# A nanobody against a Sphingomonas S4 domain protein

The surface this nanobody covers is mostly loop, bordered by a short helix and part of a strand. It belongs to an RNA-binding S4 domain-containing protein from Sphingomonas, and the sequence shown may be just one domain.

Target: MADTTLRLDQFLCFARFARTRSIAQALIGEGHIRLDGRAIHKSSAQVKVGSVLGLPVGGQVRVVRVEAIPDRRGPAPEAQACYRDLV

Starting nanobody: QVQLQESGGGLVQAGGSLRLSCAASGRTVSTITVGWFRQAPGKEREFVAAVRRRGDTTYYADSVKGRFTISRDNAKNTVFLQMNSLKPEDTAVYYCAGSYILAGIIGARVYFYWGKGTQVTVSS

Co-folded model of the target and the binder:
């Protein structure tokens, strides 16, 4: 049974870590995103429930665990339900 | 907007069966993940079963596997929960819930459209 996954650029956009998919792609391309502890430059990297993301926030790294895979960029409460802060 | 309305609850003797219905309006039921949750008095709302949008994948809580079956009927725009071999511990208010989430669908926090609930009472 394969888990549902989503492209990293789509996840960052749908979960509201980036305003647009293009902004997400830029963040990924610049090496600002970690996925499961590794710097990732591929926008097409796959995110699943249980993935751990390192995200830049004001000069600090925010670490989140993916709790759900969204299918749209919804309101903030829907987006926030898809992850849990680890730090 | 999607609106959900449960029906089919009632009083049944242990070992009996009930079929709950969750009628959807505002959206086609195949475009949303539909879950059933239940809440007994003094307890937290718990996951029972779900059918994922975009496919026929189903999920069940361990406590109901083999006894309950969830299904979607697109012609009736309705999701059903067939409950067999009912036990007194199945007594609860049963809620139908909807979401656009594709994975991680066993938690109530990812459902944003809720019915008002239907009472199921299983007597010994």
């Amino acid at each position: 049974m394969a888990d549902t996954t989503l492209r990293l650029d789509q996840f960052l956009c749908f979960a509201r870590f980036a305003r647009t998919r293009s902004i997400a792609q830029a963040l990924i391309g610049e090496g600002h995103i970690r996925l499961d502890g590794r710097a990732i430059h591929k926008s097409s990297a796959q995110v699943k429930v249980g993935s751990v993301l390192g995200l830049p926030v004001g000069g600090q790294v925010r670490v989140v665990r993916v709790e759900a895979i969204p299918d749209r960029r919804g309101p903030a409460p829907e987006a926030q339900a898809c992850y849990r802060d680890l730090v | 907007q999607v609106q959900l309305q449960e029906s089919g609850g009632g009083l049944v003797q242990a070992g009996g069966s009930l079929r709950l219905s969750c009628a959807a309006s505002g959206r086609t039921v195949s475009t949303i993940t539909v879950g059933w949750f239940r809440q007994a008095p003094g307890k937290e709302r718990e996951f029972v079963a779900a059918v994922r949008r975009r496919g026929d994948t189903t999920y069940y809580a361990d406590s109901v596997k083999g006894r309950f079956t969830i299904s979607r009927d697109n012609a009736k725009n309705t999701v059903f929960l067939q409950m067999n071999s009912l036990k007194p511990e199945d007594t609860a208010v049963y809620y139908c819930a909807g979401s656009y989430i594709l994975a991680g669908i066993i938690g109530a926090r990812v459902y944003f459209y809720w019915g008002k609930g239907t009472q199921v009472t299983v007597s010994s």

All structures and binding changes here come from computational assessment of predicted interfaces, not from measurement. Each candidate makes one substitution in the working design, the best so far, and is compared with it. Numbering is sequential along each chain rather than by an antibody scheme.

## CDR3 along the target's loops and helix

The binding prediction for Ile101Val, in CDR3, is a gain. The starting nanobody has no reliable placement on the target, whereas this candidate settles with Val101 against target Ala68 and Ile69. Without an earlier pose to compare, the benefit of losing one carbon is unexplained. Val101 enters the working design.

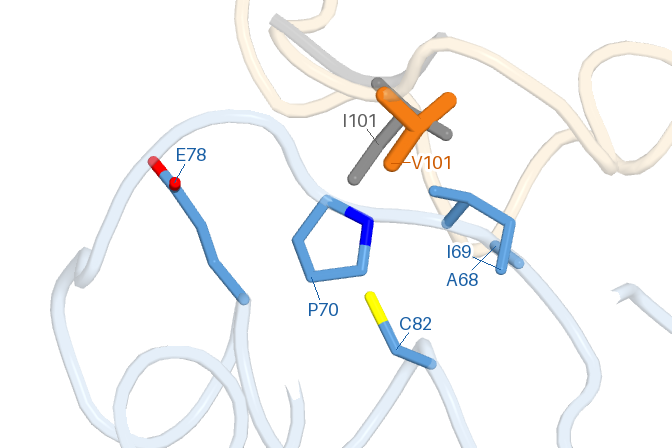
Ile101Val near target Ala68, Ile69 and Pro70, with the old side chain gray, the new one orange and target residues blue. Dashes in these pictures mark polar contacts in a single prediction; the text counts only contacts that most of the models share.

The Tyr113Trp candidate's predicted affinity is far lower than the working design's. In CDR3, Tyr113 hydrogen-bonds to target Glu78; with tryptophan, the nanobody no longer docks convincingly. The bulkier indole may fit poorly beside the helix.

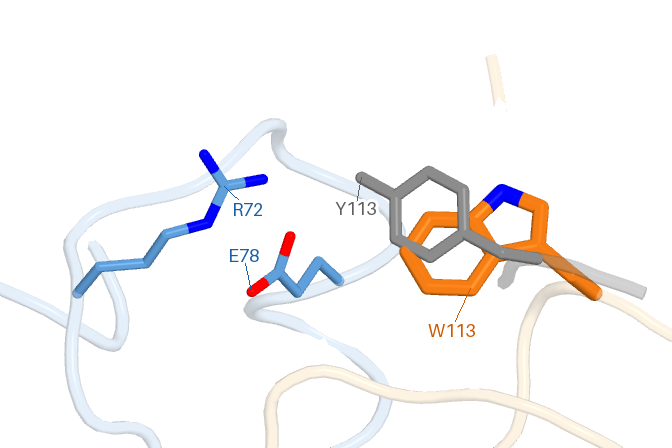
Tyr113Trp beside target Arg72 and Glu78.

Leu102Tyr weakens modelled binding. This CDR3 leucine makes a backbone-to-backbone hydrogen bond with target Ile69 and rests against Asp71, while tyrosine leaves the pose uncertain. Perhaps its hydroxyl lands where it must shed water without finding a partner.

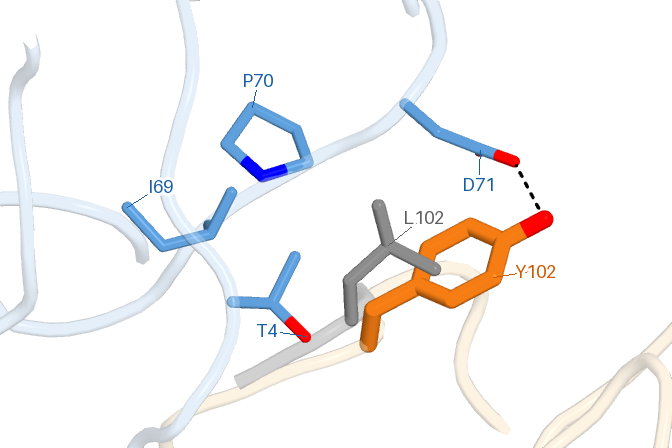
Leu102Tyr with target Thr4, Ile69, Pro70 and Asp71.

For Val101Trp, the computed result is a large loss. Valine's packing against target Ala68 and Ile69 gives way to no dependable arrangement, suggesting that tryptophan's fused rings are too large or awkwardly shaped for this spot.

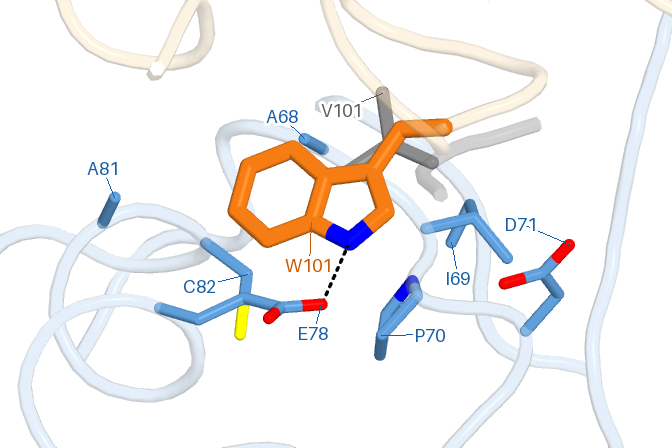
Val101Trp near target Ala68, Ile69, Glu78 and Cys82.

Expected affinity is also far lower with Leu102Asp. Leucine bonds through its backbone to target Ile69 and touches Asp71, but the aspartate candidate finds no clear position. A carboxylate offers little nonpolar surface and would plausibly repel that acidic neighbour.

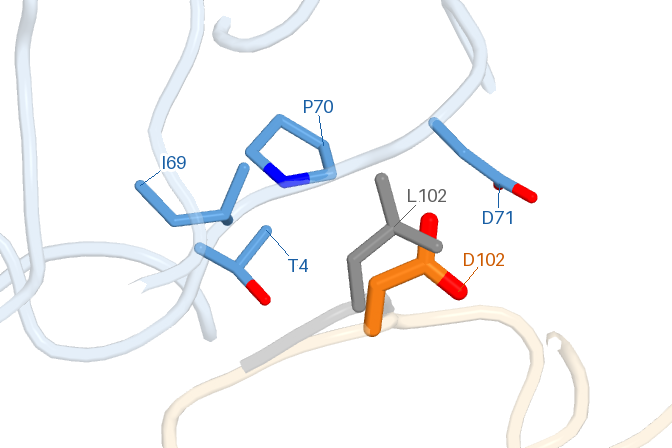
Leu102Asp with target Thr4, Ile69, Pro70 and Asp71.

Gly104Leu greatly weakens predicted binding. This CDR3 glycine only grazes target Val49, Glu67 and Ala68, yet with leucine the complex is poorly defined. There may be no room for a side chain, or the loop may need glycine's backbone freedom. The working design still carries only Ile101Val.

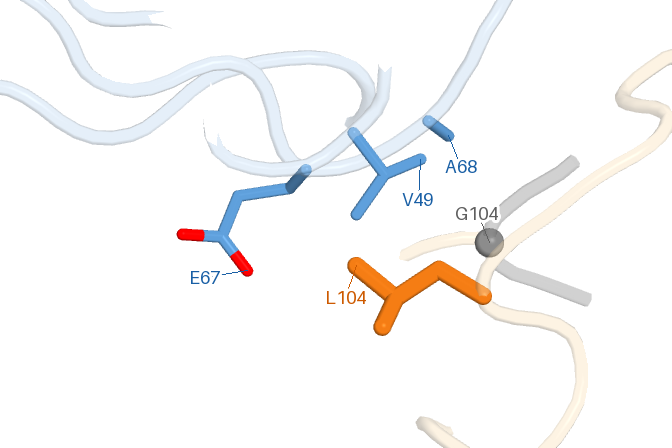
Gly104Leu beside target Val49, Glu67 and Ala68.

## CDR2 and CDR3 around the target's N-terminus

The prediction for Arg52Gln, in CDR2, is essentially no change. Arginine brushes target Met1 and Thr4, and glutamine brushes Thr4 alone. Such glancing contacts seem to contribute little in this setting, and Arg52 stays.

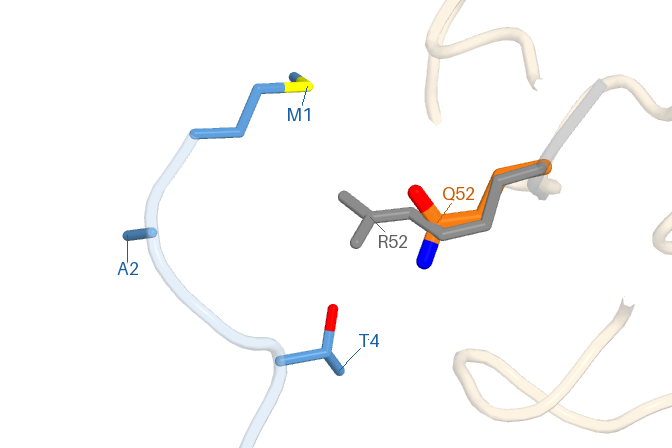
Arg52Gln near target Met1, Ala2 and Thr4.

With Ala103Met, computed affinity falls far below the working design's. Ala103, in CDR3, lies against target Thr4 and Ile69 and shares a backbone hydrogen bond with the latter. Methionine yields no trustworthy pose, possibly because the interface as it stands cannot absorb the adjustment a longer side chain requires.

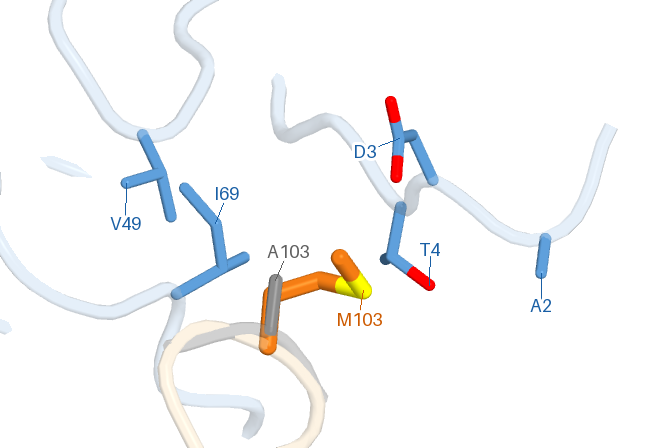
Ala103Met among target Asp3, Thr4, Val49 and Ile69.

Gly104Asn sharply weakens modelled binding. Glycine's faint contacts with target Val49, Glu67 and Ala68 again give way to an unresolved complex. Since polar and nonpolar replacements both fare badly, space or backbone geometry is a likelier constraint than polarity.

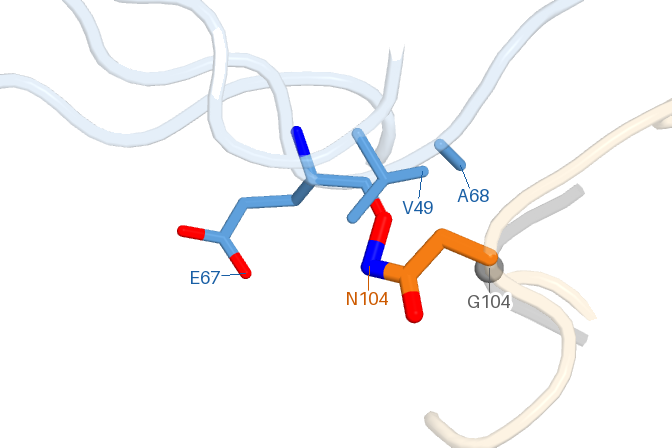
Gly104Asn beside target Val49, Glu67 and Ala68.

The computed call for Gly55Val is no appreciable change. Neither residue at this CDR2 position keeps contact with the target, which probably explains the indifference. The working design retains glycine.

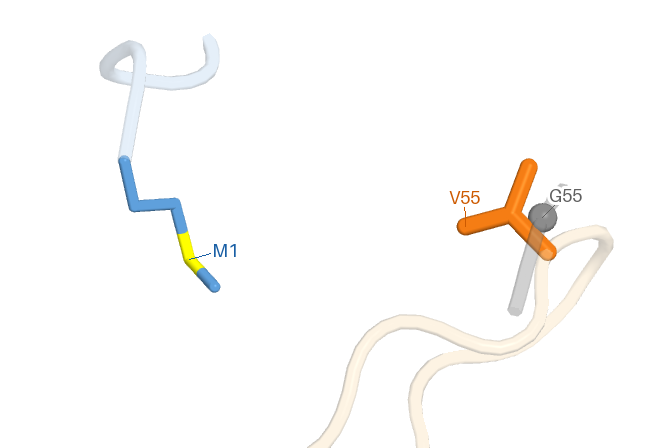
Gly55Val shown with target Met1.

The Leu102Phe candidate's predicted affinity is far higher. Phenylalanine keeps the backbone bond to target Ile69 and extends the packing from Asp71 alone to Asp3, Thr4, Thr5, Leu6, Ile69 and Pro70 as well. Binder Arg52 also gains a hydrogen bond to the backbone of target Asp3. The ring appears to bridge two target loops, and the contrast with tyrosine supports the idea that a hydroxyl is unwelcome here. Phe102 joins Val101 in the working design.

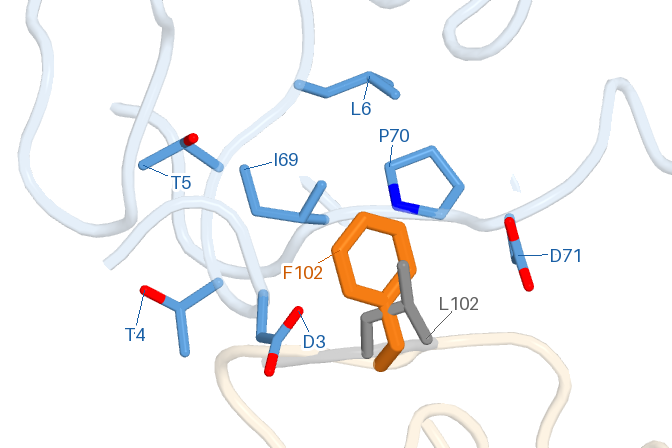
Leu102Phe with target Asp3 to Leu6 and Ile69 to Asp71.

Phe102Ala greatly weakens expected binding. Without the ring that contacts both target loops, the nanobody has no settled placement. Alanine could in principle make the same backbone bond to target Ile69, so side-chain packing probably holds this segment in place.

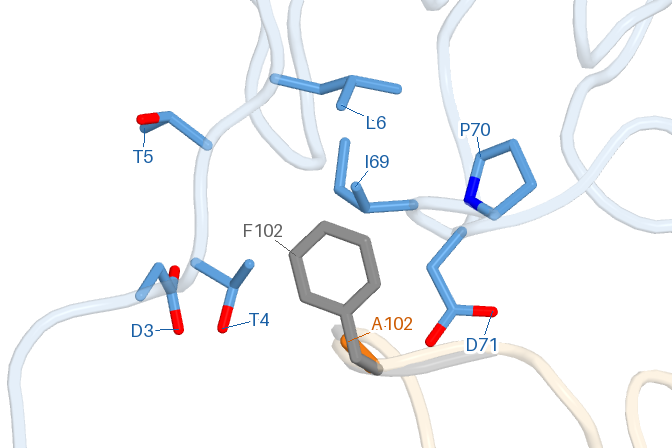
Phe102Ala with target Asp3 to Leu6 and Ile69 to Asp71.

## The helix-facing side of CDR3

The prediction for Tyr113Gln is about even. Tyrosine now hydrogen-bonds to target Arg72 and Glu78, whereas glutamine makes no lasting contact, and binder Arg109 loses its bond to the backbone of target Ala81. These polar links seem dispensable, perhaps because water can replace them. With nothing gained, Tyr113 stays.

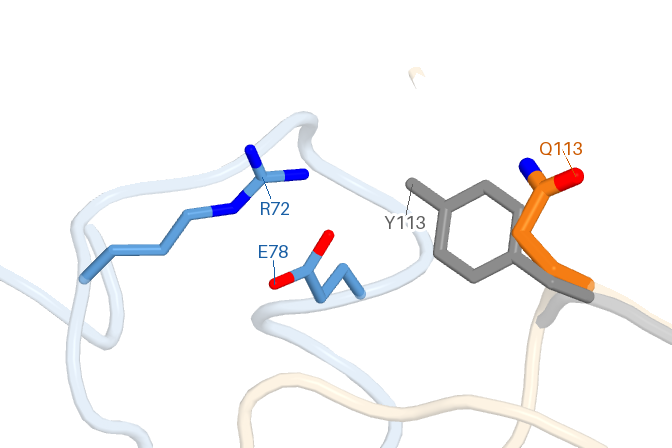
Tyr113Gln beside target Arg72 and Glu78.

Modelled affinity is higher with Val101Phe. Phenylalanine preserves valine's contacts with target Ala68 and Ile69 and also reaches Pro70 and the helix residues Glu78, Ala81 and Cys82, although binder Val110 loses its packing against target Ala81. A single flat ring apparently spans loop and helix without tryptophan's bulk. Phe101 is carried forward alongside Phe102.

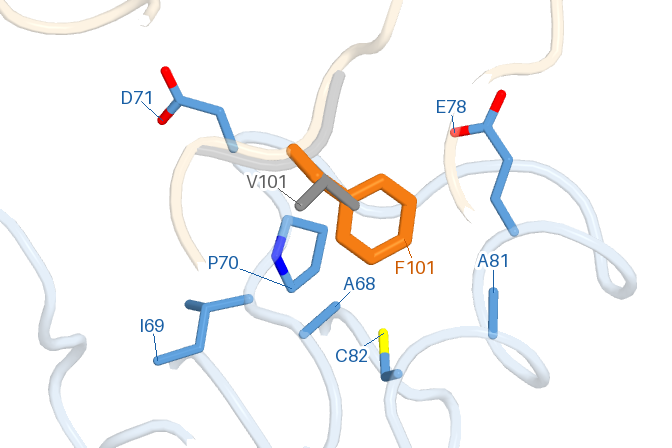
Val101Phe among target Ala68, Ile69, Pro70, Glu78, Ala81 and Cys82.

## The charged rim and adjoining loops

Tyr100Trp greatly weakens predicted binding. At this CDR3 position, both residues make a backbone-to-backbone hydrogen bond with target Asp71 and lean against Arg72. The contacts therefore do not explain the loss.

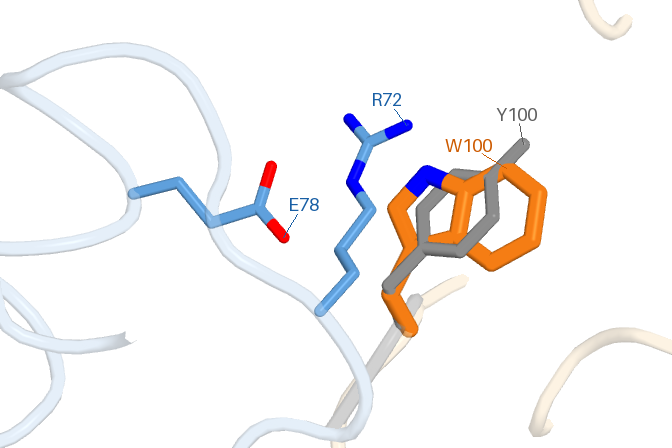
Tyr100Trp beside target Arg72 and Glu78.

For Arg52His, the computed result is a loss. Arginine by now forms a salt bridge with target Asp3 and a hydrogen bond to its backbone. Histidine has no persistent contact, and binder Arg109 loses a bond to the backbone of target Gln80. Shorter and mostly uncharged, histidine probably cannot replace the ion pair, which was absent when glutamine was tolerated here.

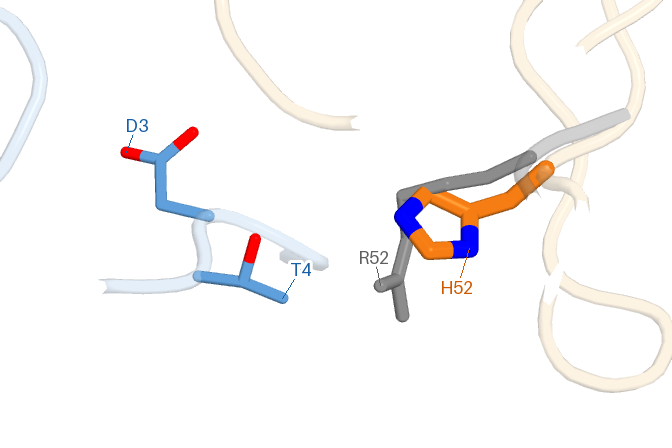
Arg52His near target Asp3 and Thr4.

The Tyr100Glu candidate's expected affinity is far lower. Tyrosine's backbone bond to target Asp71 and packing against Arg72 give way to an uncertain pose. Glutamate might have paired with that arginine, but it lacks the ring and may be repelled by target Asp71 and Glu78.

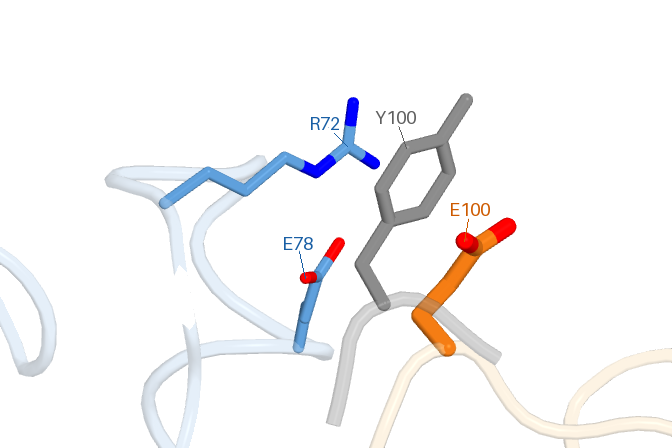
Tyr100Glu beside target Arg72 and Glu78.

Ala103Met, made now beside Phe101 and Phe102, has essentially no effect on predicted binding. Methionine keeps alanine's packing against target Thr4 and Ile69 and the backbone bond to Ile69. Given the large loss it caused earlier, the two phenylalanines may steady the loop enough to accommodate it, though neither can be credited alone. Alanine stays.

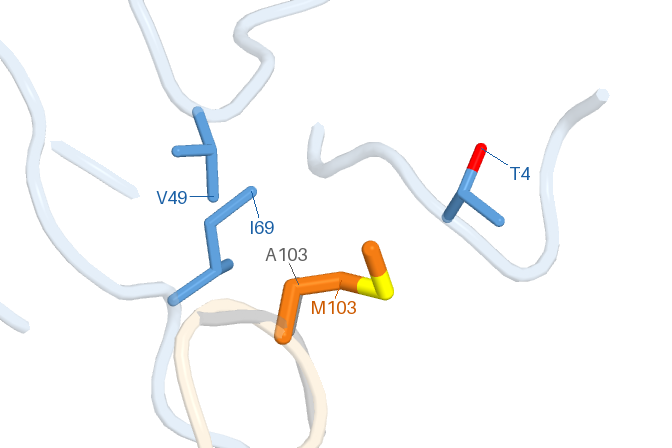
Ala103Met among target Thr4, Val49 and Ile69.

## The whole interface

The best design overall carries Ile101Phe, reached through valine, and Leu102Phe. It has a confidently modelled interface and is predicted to bind far better than the start.

Final nanobody: QVQLQESGGGLVQAGGSLRLSCAASGRTVSTITVGWFRQAPGKEREFVAAVRRRGDTTYYADSVKGRFTISRDNAKNTVFLQMNSLKPEDTAVYYCAGSYFFAGIIGARVYFYWGKGTQVTVSS

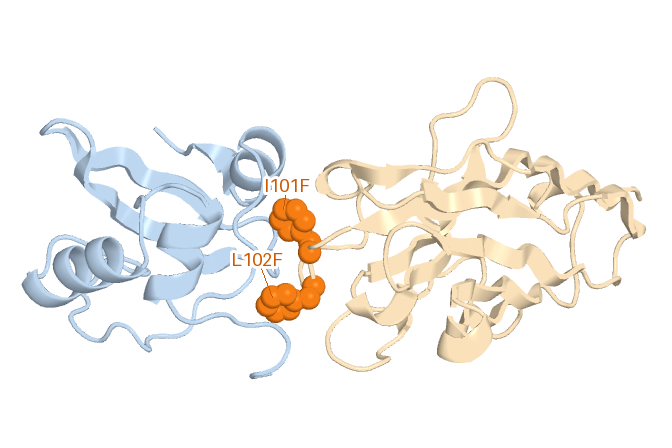
The final complex, with the target pale blue, the binder pale orange and side chains that differ from the start as orange spheres.

The predictions favor a CDR3 whose backbone pairs with the target's loop, through binder position 100 to target Asp71 and positions 102 and 103 to target Ile69. They favor phenylalanine at both 101 and 102, the first reaching the target's helix and the second its N-terminal loop. Flanking these, tyrosine at 100 and glycine at 104 outperform every replacement tried, while alanine at 103 is the safer choice across backgrounds.

Around that core, the modelled interface meets acidic target residues with arginines. Binder Arg52 pairs with target Asp3, and binder Arg53 and Arg54 with target Asp71. Binder Arg109 and Phe112 lie along the helix, though of these surrounding residues only Arg52 was varied.

The predictions disfavor tryptophan at binder positions 100, 101 and 113, acidic residues at 100 and 102, tyrosine or alanine at 102, and histidine at 52. Some of these preferences come from earlier working designs, and as position 103 shows, tolerance can change once the neighbouring residues do.